# Nanobody changes against bacterial peptidyl-tRNA hydrolase

The nanobody covered a surface of bacterial peptidyl-tRNA hydrolase formed by one face of a helix, the strands beside it and a neighboring loop. All structures and binding effects described here were computed, and none was measured.

Target sequence: MKQVIVIRRDLKMRRGKEIAQGAHASMAALLQGATFEADGSVRVAVDPEARAWLQGAFTKIAVKVNSEEELLAVRDRAVAAGIPHALIQDAGRTEFHGVPTYTALAVGPASTERIDPVTGDLSLY

Starting nanobody: QVQLQESGGGLVQAGGSLRLSCAASGSQKHNASQGWYRQAPGKQREFVAISELKMEKKAGSVKGRFTISRDNAKNTVYLQMNSLEPEDTAVYYCNVKEVSQLYWGQGTQVTVSA

Numbering runs sequentially along each chain, not by an antibody scheme. Every change was made in the binder, and each mutant was compared with the best design so far.

At the start, the binder's CDR3 lay against the helix and strands: V99 touched target L31 and F36, S100 hydrogen-bonded to target H24, and L102 rested on target Q89 and A91. In CDR2, I50 and E52 met target R93. Framework residues Y37, Q44, F47 and W104 lined the target stretch from Q89 to P100.

## V99→F/L102→S

V99→F/L102→S was predicted to weaken binding greatly. In the binder's CDR3, F99 kept the valine's contacts with target L31 and F36 and also reached A28 and Q32. S102 gained a hydrogen bond to target Q89 but lost the leucine's contact with A91. These contacts did not explain so large a drop.

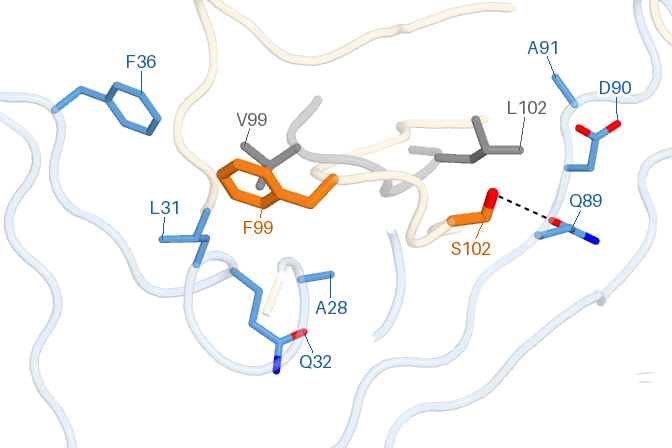
V99→F/L102→S beside target A28, L31, Q32, F36, Q89 and A91, with old side chains gray, new ones orange and target residues blue. The close-ups each come from a single predicted structure, whose polar contacts are dashed; the description keeps to bonds found in a majority of the models.

## S33→D/L102→Y

The calculation strongly disfavored S33→D/L102→Y. Binder S33, in CDR1, had made no lasting contact, while L102 had lain against target Q89 and A91. The mutant could not be placed reliably, so the effects of the added charge and the bulkier ring remained unresolved.

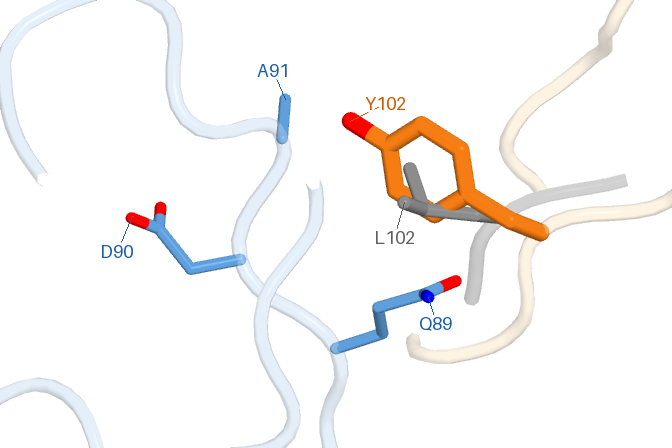
L102→Y with target Q89, D90 and A91.

## E52→Y/K57→W/V99→H

E52→Y/K57→W/V99→H ranked far worse, and no dependable complex emerged. The changes removed binder E52's salt bridge to target R93, put a large ring at nearby position 57, and replaced the valine on target L31 and F36 with a more polar residue. Losing either the charge pair or the nonpolar contact could have been costly.

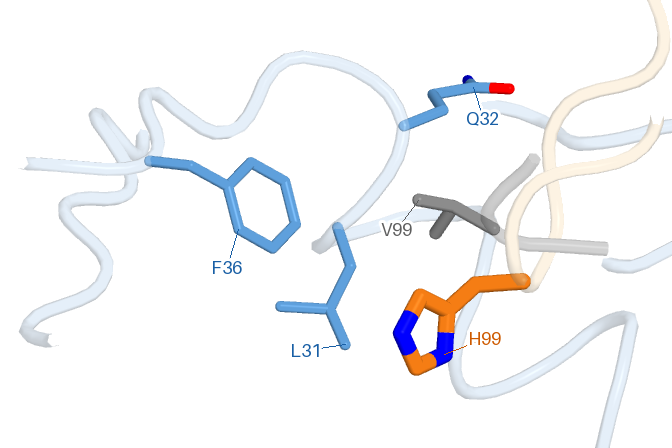
V99→H, overlaid on the earlier design's pose, near target L31, Q32 and F36.

## K57→E/Q101→I/L102→G

Predicted affinity decreased sharply with K57→E/Q101→I/L102→G. Binder E57 formed a salt bridge with target R93, and I101 settled against target A28, Q32 and A86, where the original residues had made only glancing contact. However, G102 hardly reached the target, and binder V99 slipped off target F36. Those losses, or glycine's flexibility, may have outweighed the gains.

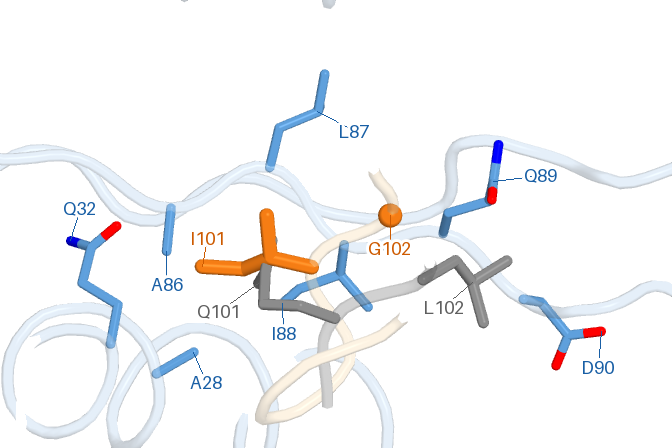
Q101→I/L102→G among target A28, Q32, A86, L87, I88 and Q89.

## I50→R/S100→Y

I50→R/S100→Y ranked worse. Binder I50 had rested against target R93, and arginine brought a like charge there instead. Y100 gave up the serine's hydrogen bond to target H24 and lay on A28, L31 and Q32, while binder V99 lost target L31 and F36. Repulsion and displacement of the neighboring residue were both plausible causes.

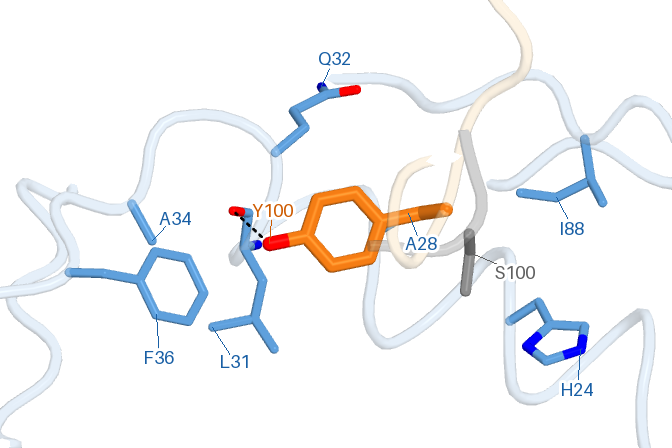
S100→Y with target H24, A28, L31, Q32 and F36.

## V99→L/S100→N/L102→Q

V99→L/S100→N/L102→Q was strongly disfavored by the calculation. It altered the CDR3 side chains that had met target L31 and F36, H24, and Q89 and A91, respectively. Without a trustworthy model of the complex, no single change could be blamed.

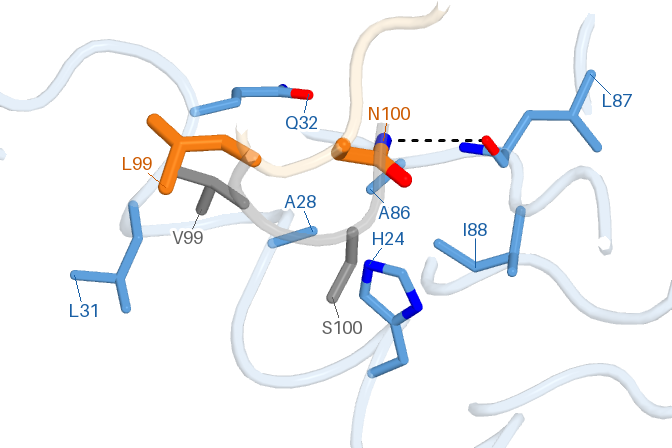
V99→L/S100→N near target H24, A28, L31, Q32 and I88.

## K57→R/L102→E

With K57→R/L102→E, predicted binding became much weaker. The first change kept a positive charge near target R93, and the second put an acid where leucine had covered target Q89 and A91. Burying a charge is generally costly, but the mutant's position was too uncertain to show whether that happened.

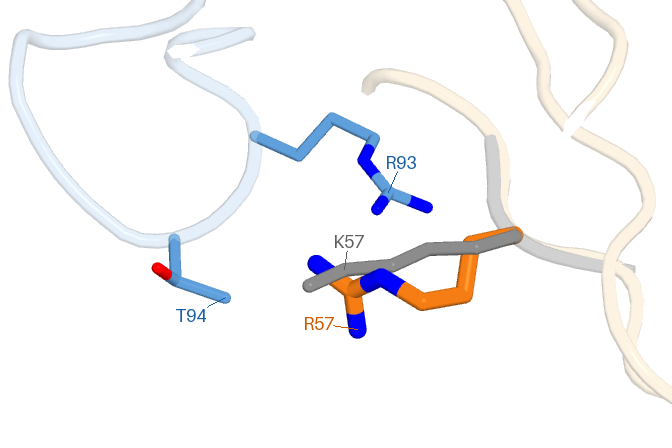
K57→R, superimposed on the earlier design's pose, beside target R93 and T94.

## K29→R/I50→V/S100→D

K29→R/I50→V/S100→D ranked about the same and was not carried forward. Binder V50 still lay against target R93, and D100 kept the hydrogen bond to target H24. In CDR1, R29 lost the lysine's faint contact with target F36. The main interactions survived, which fitted the outcome.

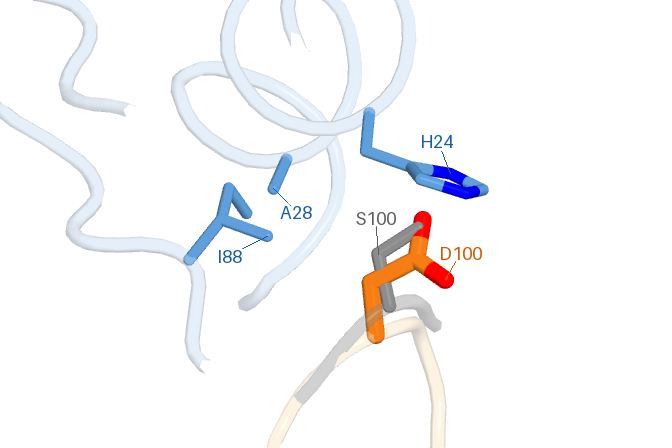
S100→D with target H24, A28 and I88.

## S100→A/L102→I

Predicted affinity decreased with S100→A/L102→I. Binder I102 retained the leucine's contacts with target Q89 and A91, but A100, lacking a hydroxyl, lost the hydrogen bond to target H24 and only grazed its surroundings. That looser fit was a possible cause, though the two changes were not separated.

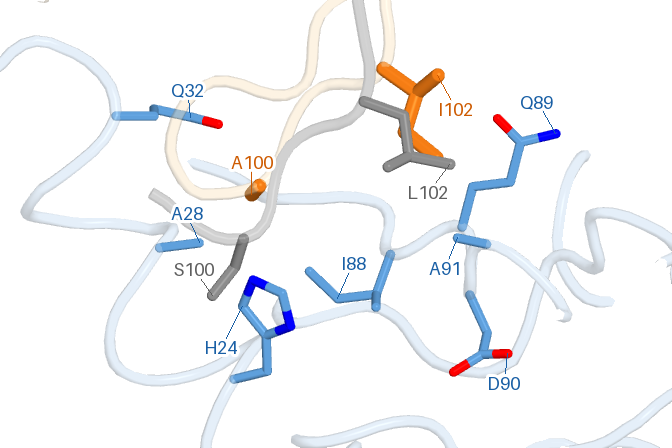
S100→A/L102→I near target H24, A28, I88, Q89 and A91.

## K29→R/L102→V

K29→R/L102→V ranked far worse and gave no reliable binding geometry. Binder R29 had already appeared in a neutral mutant, so suspicion fell on V102. Being shorter than leucine, it may have covered target Q89 and A91 less well.

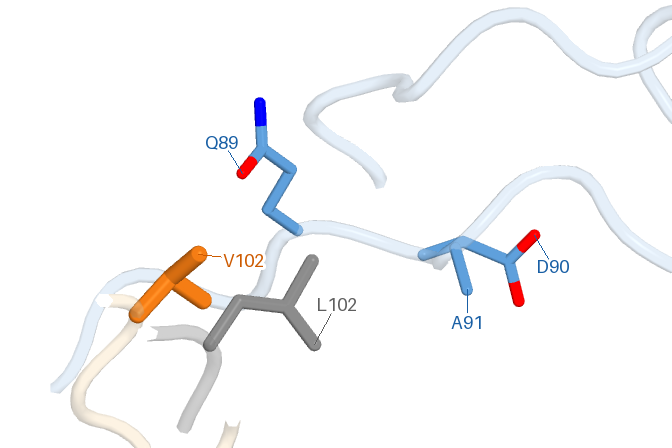
L102→V beside target Q89, D90 and A91.

## Q28→F/K97→S/L102→M

Q28→F/K97→S/L102→M was predicted to weaken binding substantially. Binder Q28 and K97 had only brushed target F36 and H24, respectively, and methionine kept position 102 nonpolar. The old contacts offered little explanation, and the new ones could not be modelled with confidence.

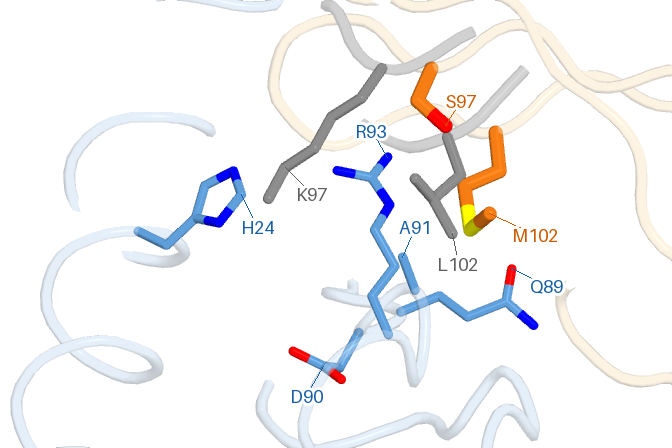
K97→S/L102→M with target H24, Q89, A91 and R93.

## I50→V/V99→D

The calculation heavily disfavored I50→V/V99→D, and the complex was poorly defined. Binder V50 had been tolerated in an earlier combination, making D99 the likelier cause. Its carboxylate would have faced target L31 and F36, nonpolar side chains that cannot compensate for lost hydration.

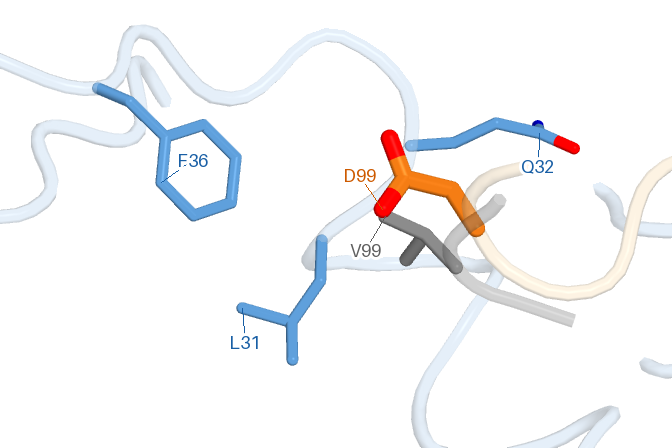
V99→D facing target L31, Q32 and F36.

## I50→Y/S100→N/L102→V

I50→Y/S100→N/L102→V brought a large decrease in predicted affinity. It enlarged the binder residues facing target R93 and H24 and shortened the one facing Q89 and A91. No convincing placement was found. N100 and V102 had each appeared in other poorly ranked mutants, but never alone.

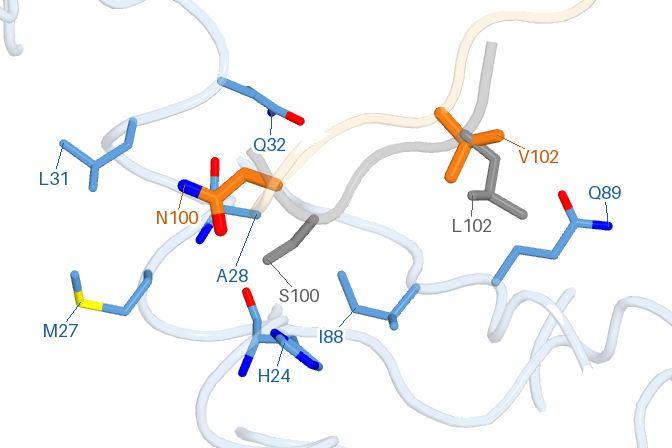
S100→N/L102→V, laid over the earlier design's pose, near target H24, A28, L31, I88 and Q89.

## Q28→V/S100→Q/Q101→M

Q28→V/S100→Q/Q101→M was disfavored by the calculation. Binder Q100 traded the hydrogen bond to target H24 for a backbone bond with target Q89, and M101 lay on target A28, Q32 and A86. V28 made no steady contact. Meanwhile, binder V99 left target L31 and F36, and binder K97 approached the like charge of target R93, either of which may have offset the new packing.

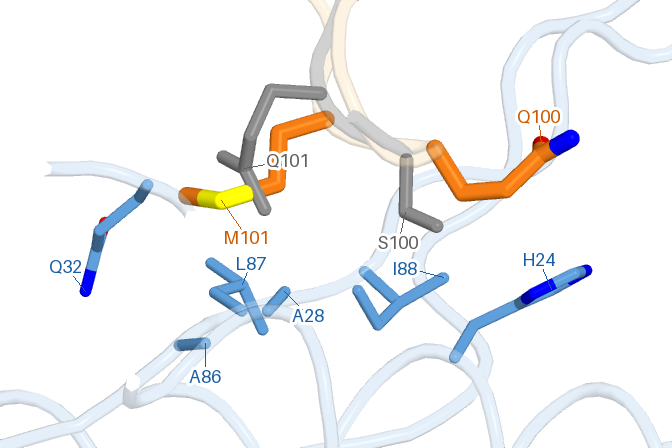
S100→Q/Q101→M among target H24, A28, Q32, A86 and I88.

## K57→E/V99→F

K57→E/V99→F was predicted to strengthen binding and became the best design so far. Binder E57 replaced a lysine near target R93 with a salt bridge, and F99 spread across target A28, L31, Q32 and F36. Binder S100 added contact with target I88 and a backbone hydrogen bond to Q89, although binder K97 now sat near target R93.

Charge pairing and broader nonpolar contact probably helped, but their shares were unknown. Both changes had appeared in much poorer mutants, so the accompanying residues evidently mattered.

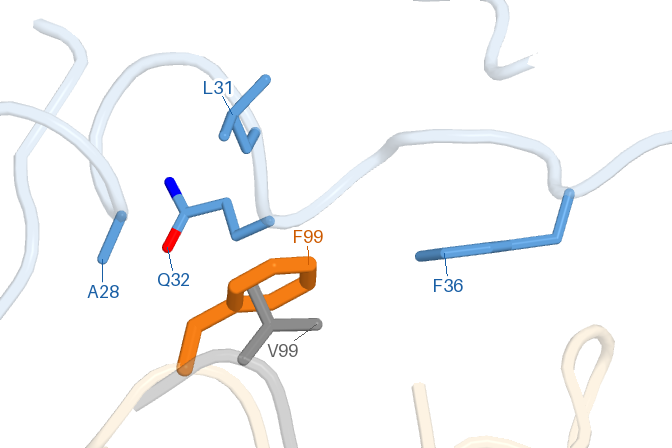
V99→F against target A28, L31, Q32 and F36.

## I50→L/S100→L/L102→D

Built on that design, I50→L/S100→L/L102→D ranked far worse and could not be positioned with confidence. The change at 50 was conservative, but binder L100 lacked the hydroxyl that had bonded to target H24, and D102 put a charge against target Q89. Crowding at 100 or burial of the acid may have contributed.

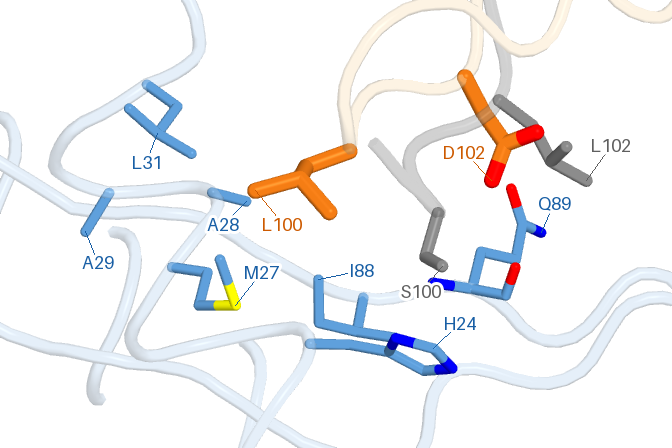
S100→L/L102→D, placed on the earlier design's pose, with target H24, A28, L31, I88 and Q89.

## K97→Q/Q101→I/L102→S

Predicted affinity increased with K97→Q/Q101→I/L102→S, and this mutant became the best design so far. Binder Q97 removed the positive charge near target R93 and hydrogen-bonded to the backbone of target Q89. I101 exchanged a hydrogen bond to target Q32 for packing across A28, Q32 and A86, while S102 bonded to target Q89. Binder R45 also reached target P100, and binder S100 lost its bond to target H24.

Relief of repulsion and a closer fit along the strand could explain the gain. F99 and S102 had fared badly together in the first mutant, but now had E57, Q97 and I101 alongside them.

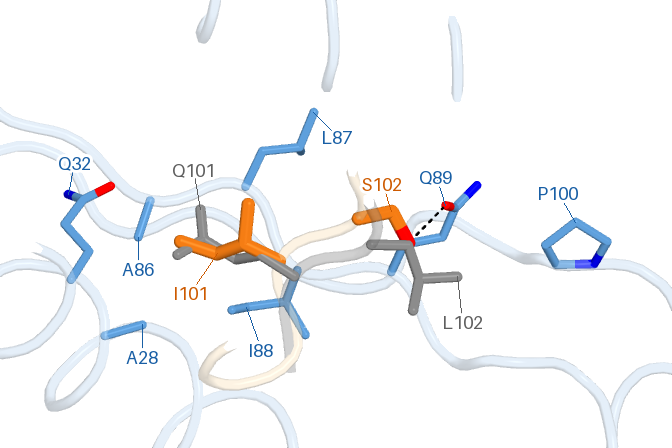
Q101→I/L102→S beside target A28, Q32, A86, I88 and Q89.

## Q97→L/F99→V/I101→L

Q97→L/F99→V/I101→L was predicted to weaken binding markedly. Binder L97 could not make the glutamine's hydrogen bond to target Q89, and V99 kept target A28 and L31 but lost Q32 and F36. L101 preserved the isoleucine's contacts. Binder S100 regained its bond to target H24 but lost the backbone bond to Q89. Weaker anchoring at target Q89 and F36 was the likely cost.

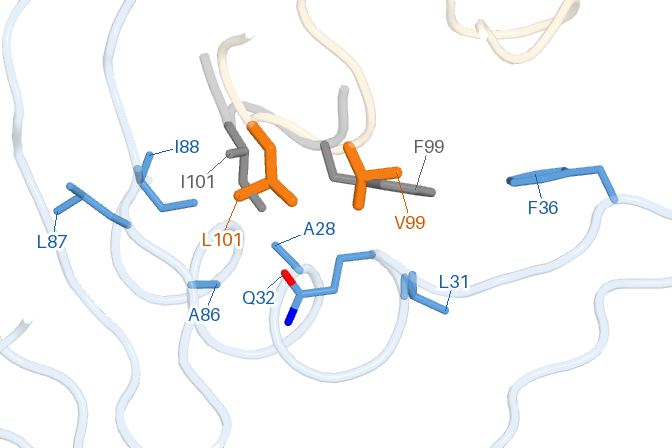
F99→V/I101→L with target A28, L31, Q32, F36 and A86.

## The best design and the target's preferences

The best design overall carried K57→E/K97→Q/V99→F/Q101→I/L102→S. It ranked far better than the start, and its interface was predicted with moderate confidence.

Final nanobody: QVQLQESGGGLVQAGGSLRLSCAASGSQKHNASQGWYRQAPGKQREFVAISELKMEEKAGSVKGRFTISRDNAKNTVYLQMNSLEPEDTAVYYCNVQEFSISYWGQGTQVTVSA

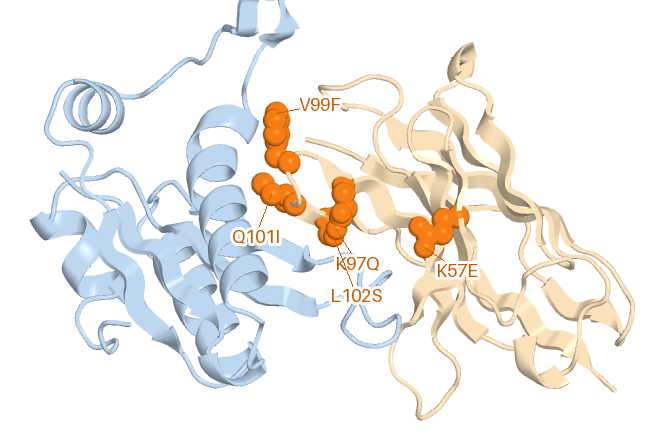
The whole final complex, with the target pale blue, the binder pale orange and side chains that differ from the start as orange spheres.

The predictions favored nonpolar coverage of the helix and adjoining strands, with an aromatic ring at binder 99 on target L31 and F36, and isoleucine at 101 on target A28 and A86. Around target R93, they favored acids at binder 52 and 57 and a compact nonpolar residue at 50. At target Q89, they favored hydrogen bonds from binder Q97, S102, W104 and the backbone of S100. A small polar residue suited position 100, although its bond to target H24 was dispensable. Framework Y37 and F47, never varied, held the target loop through backbone hydrogen bonds and packing.

The calculations argued against positive charge near target R93, polar or charged residues at binder 99, bulky residues at 100, and combinations that pulled position 99 off target F36. Most mutants altered at 102 ranked poorly, and serine was favored there only in one setting. Because every mutant combined several changes, these predicted preferences apply best as a set.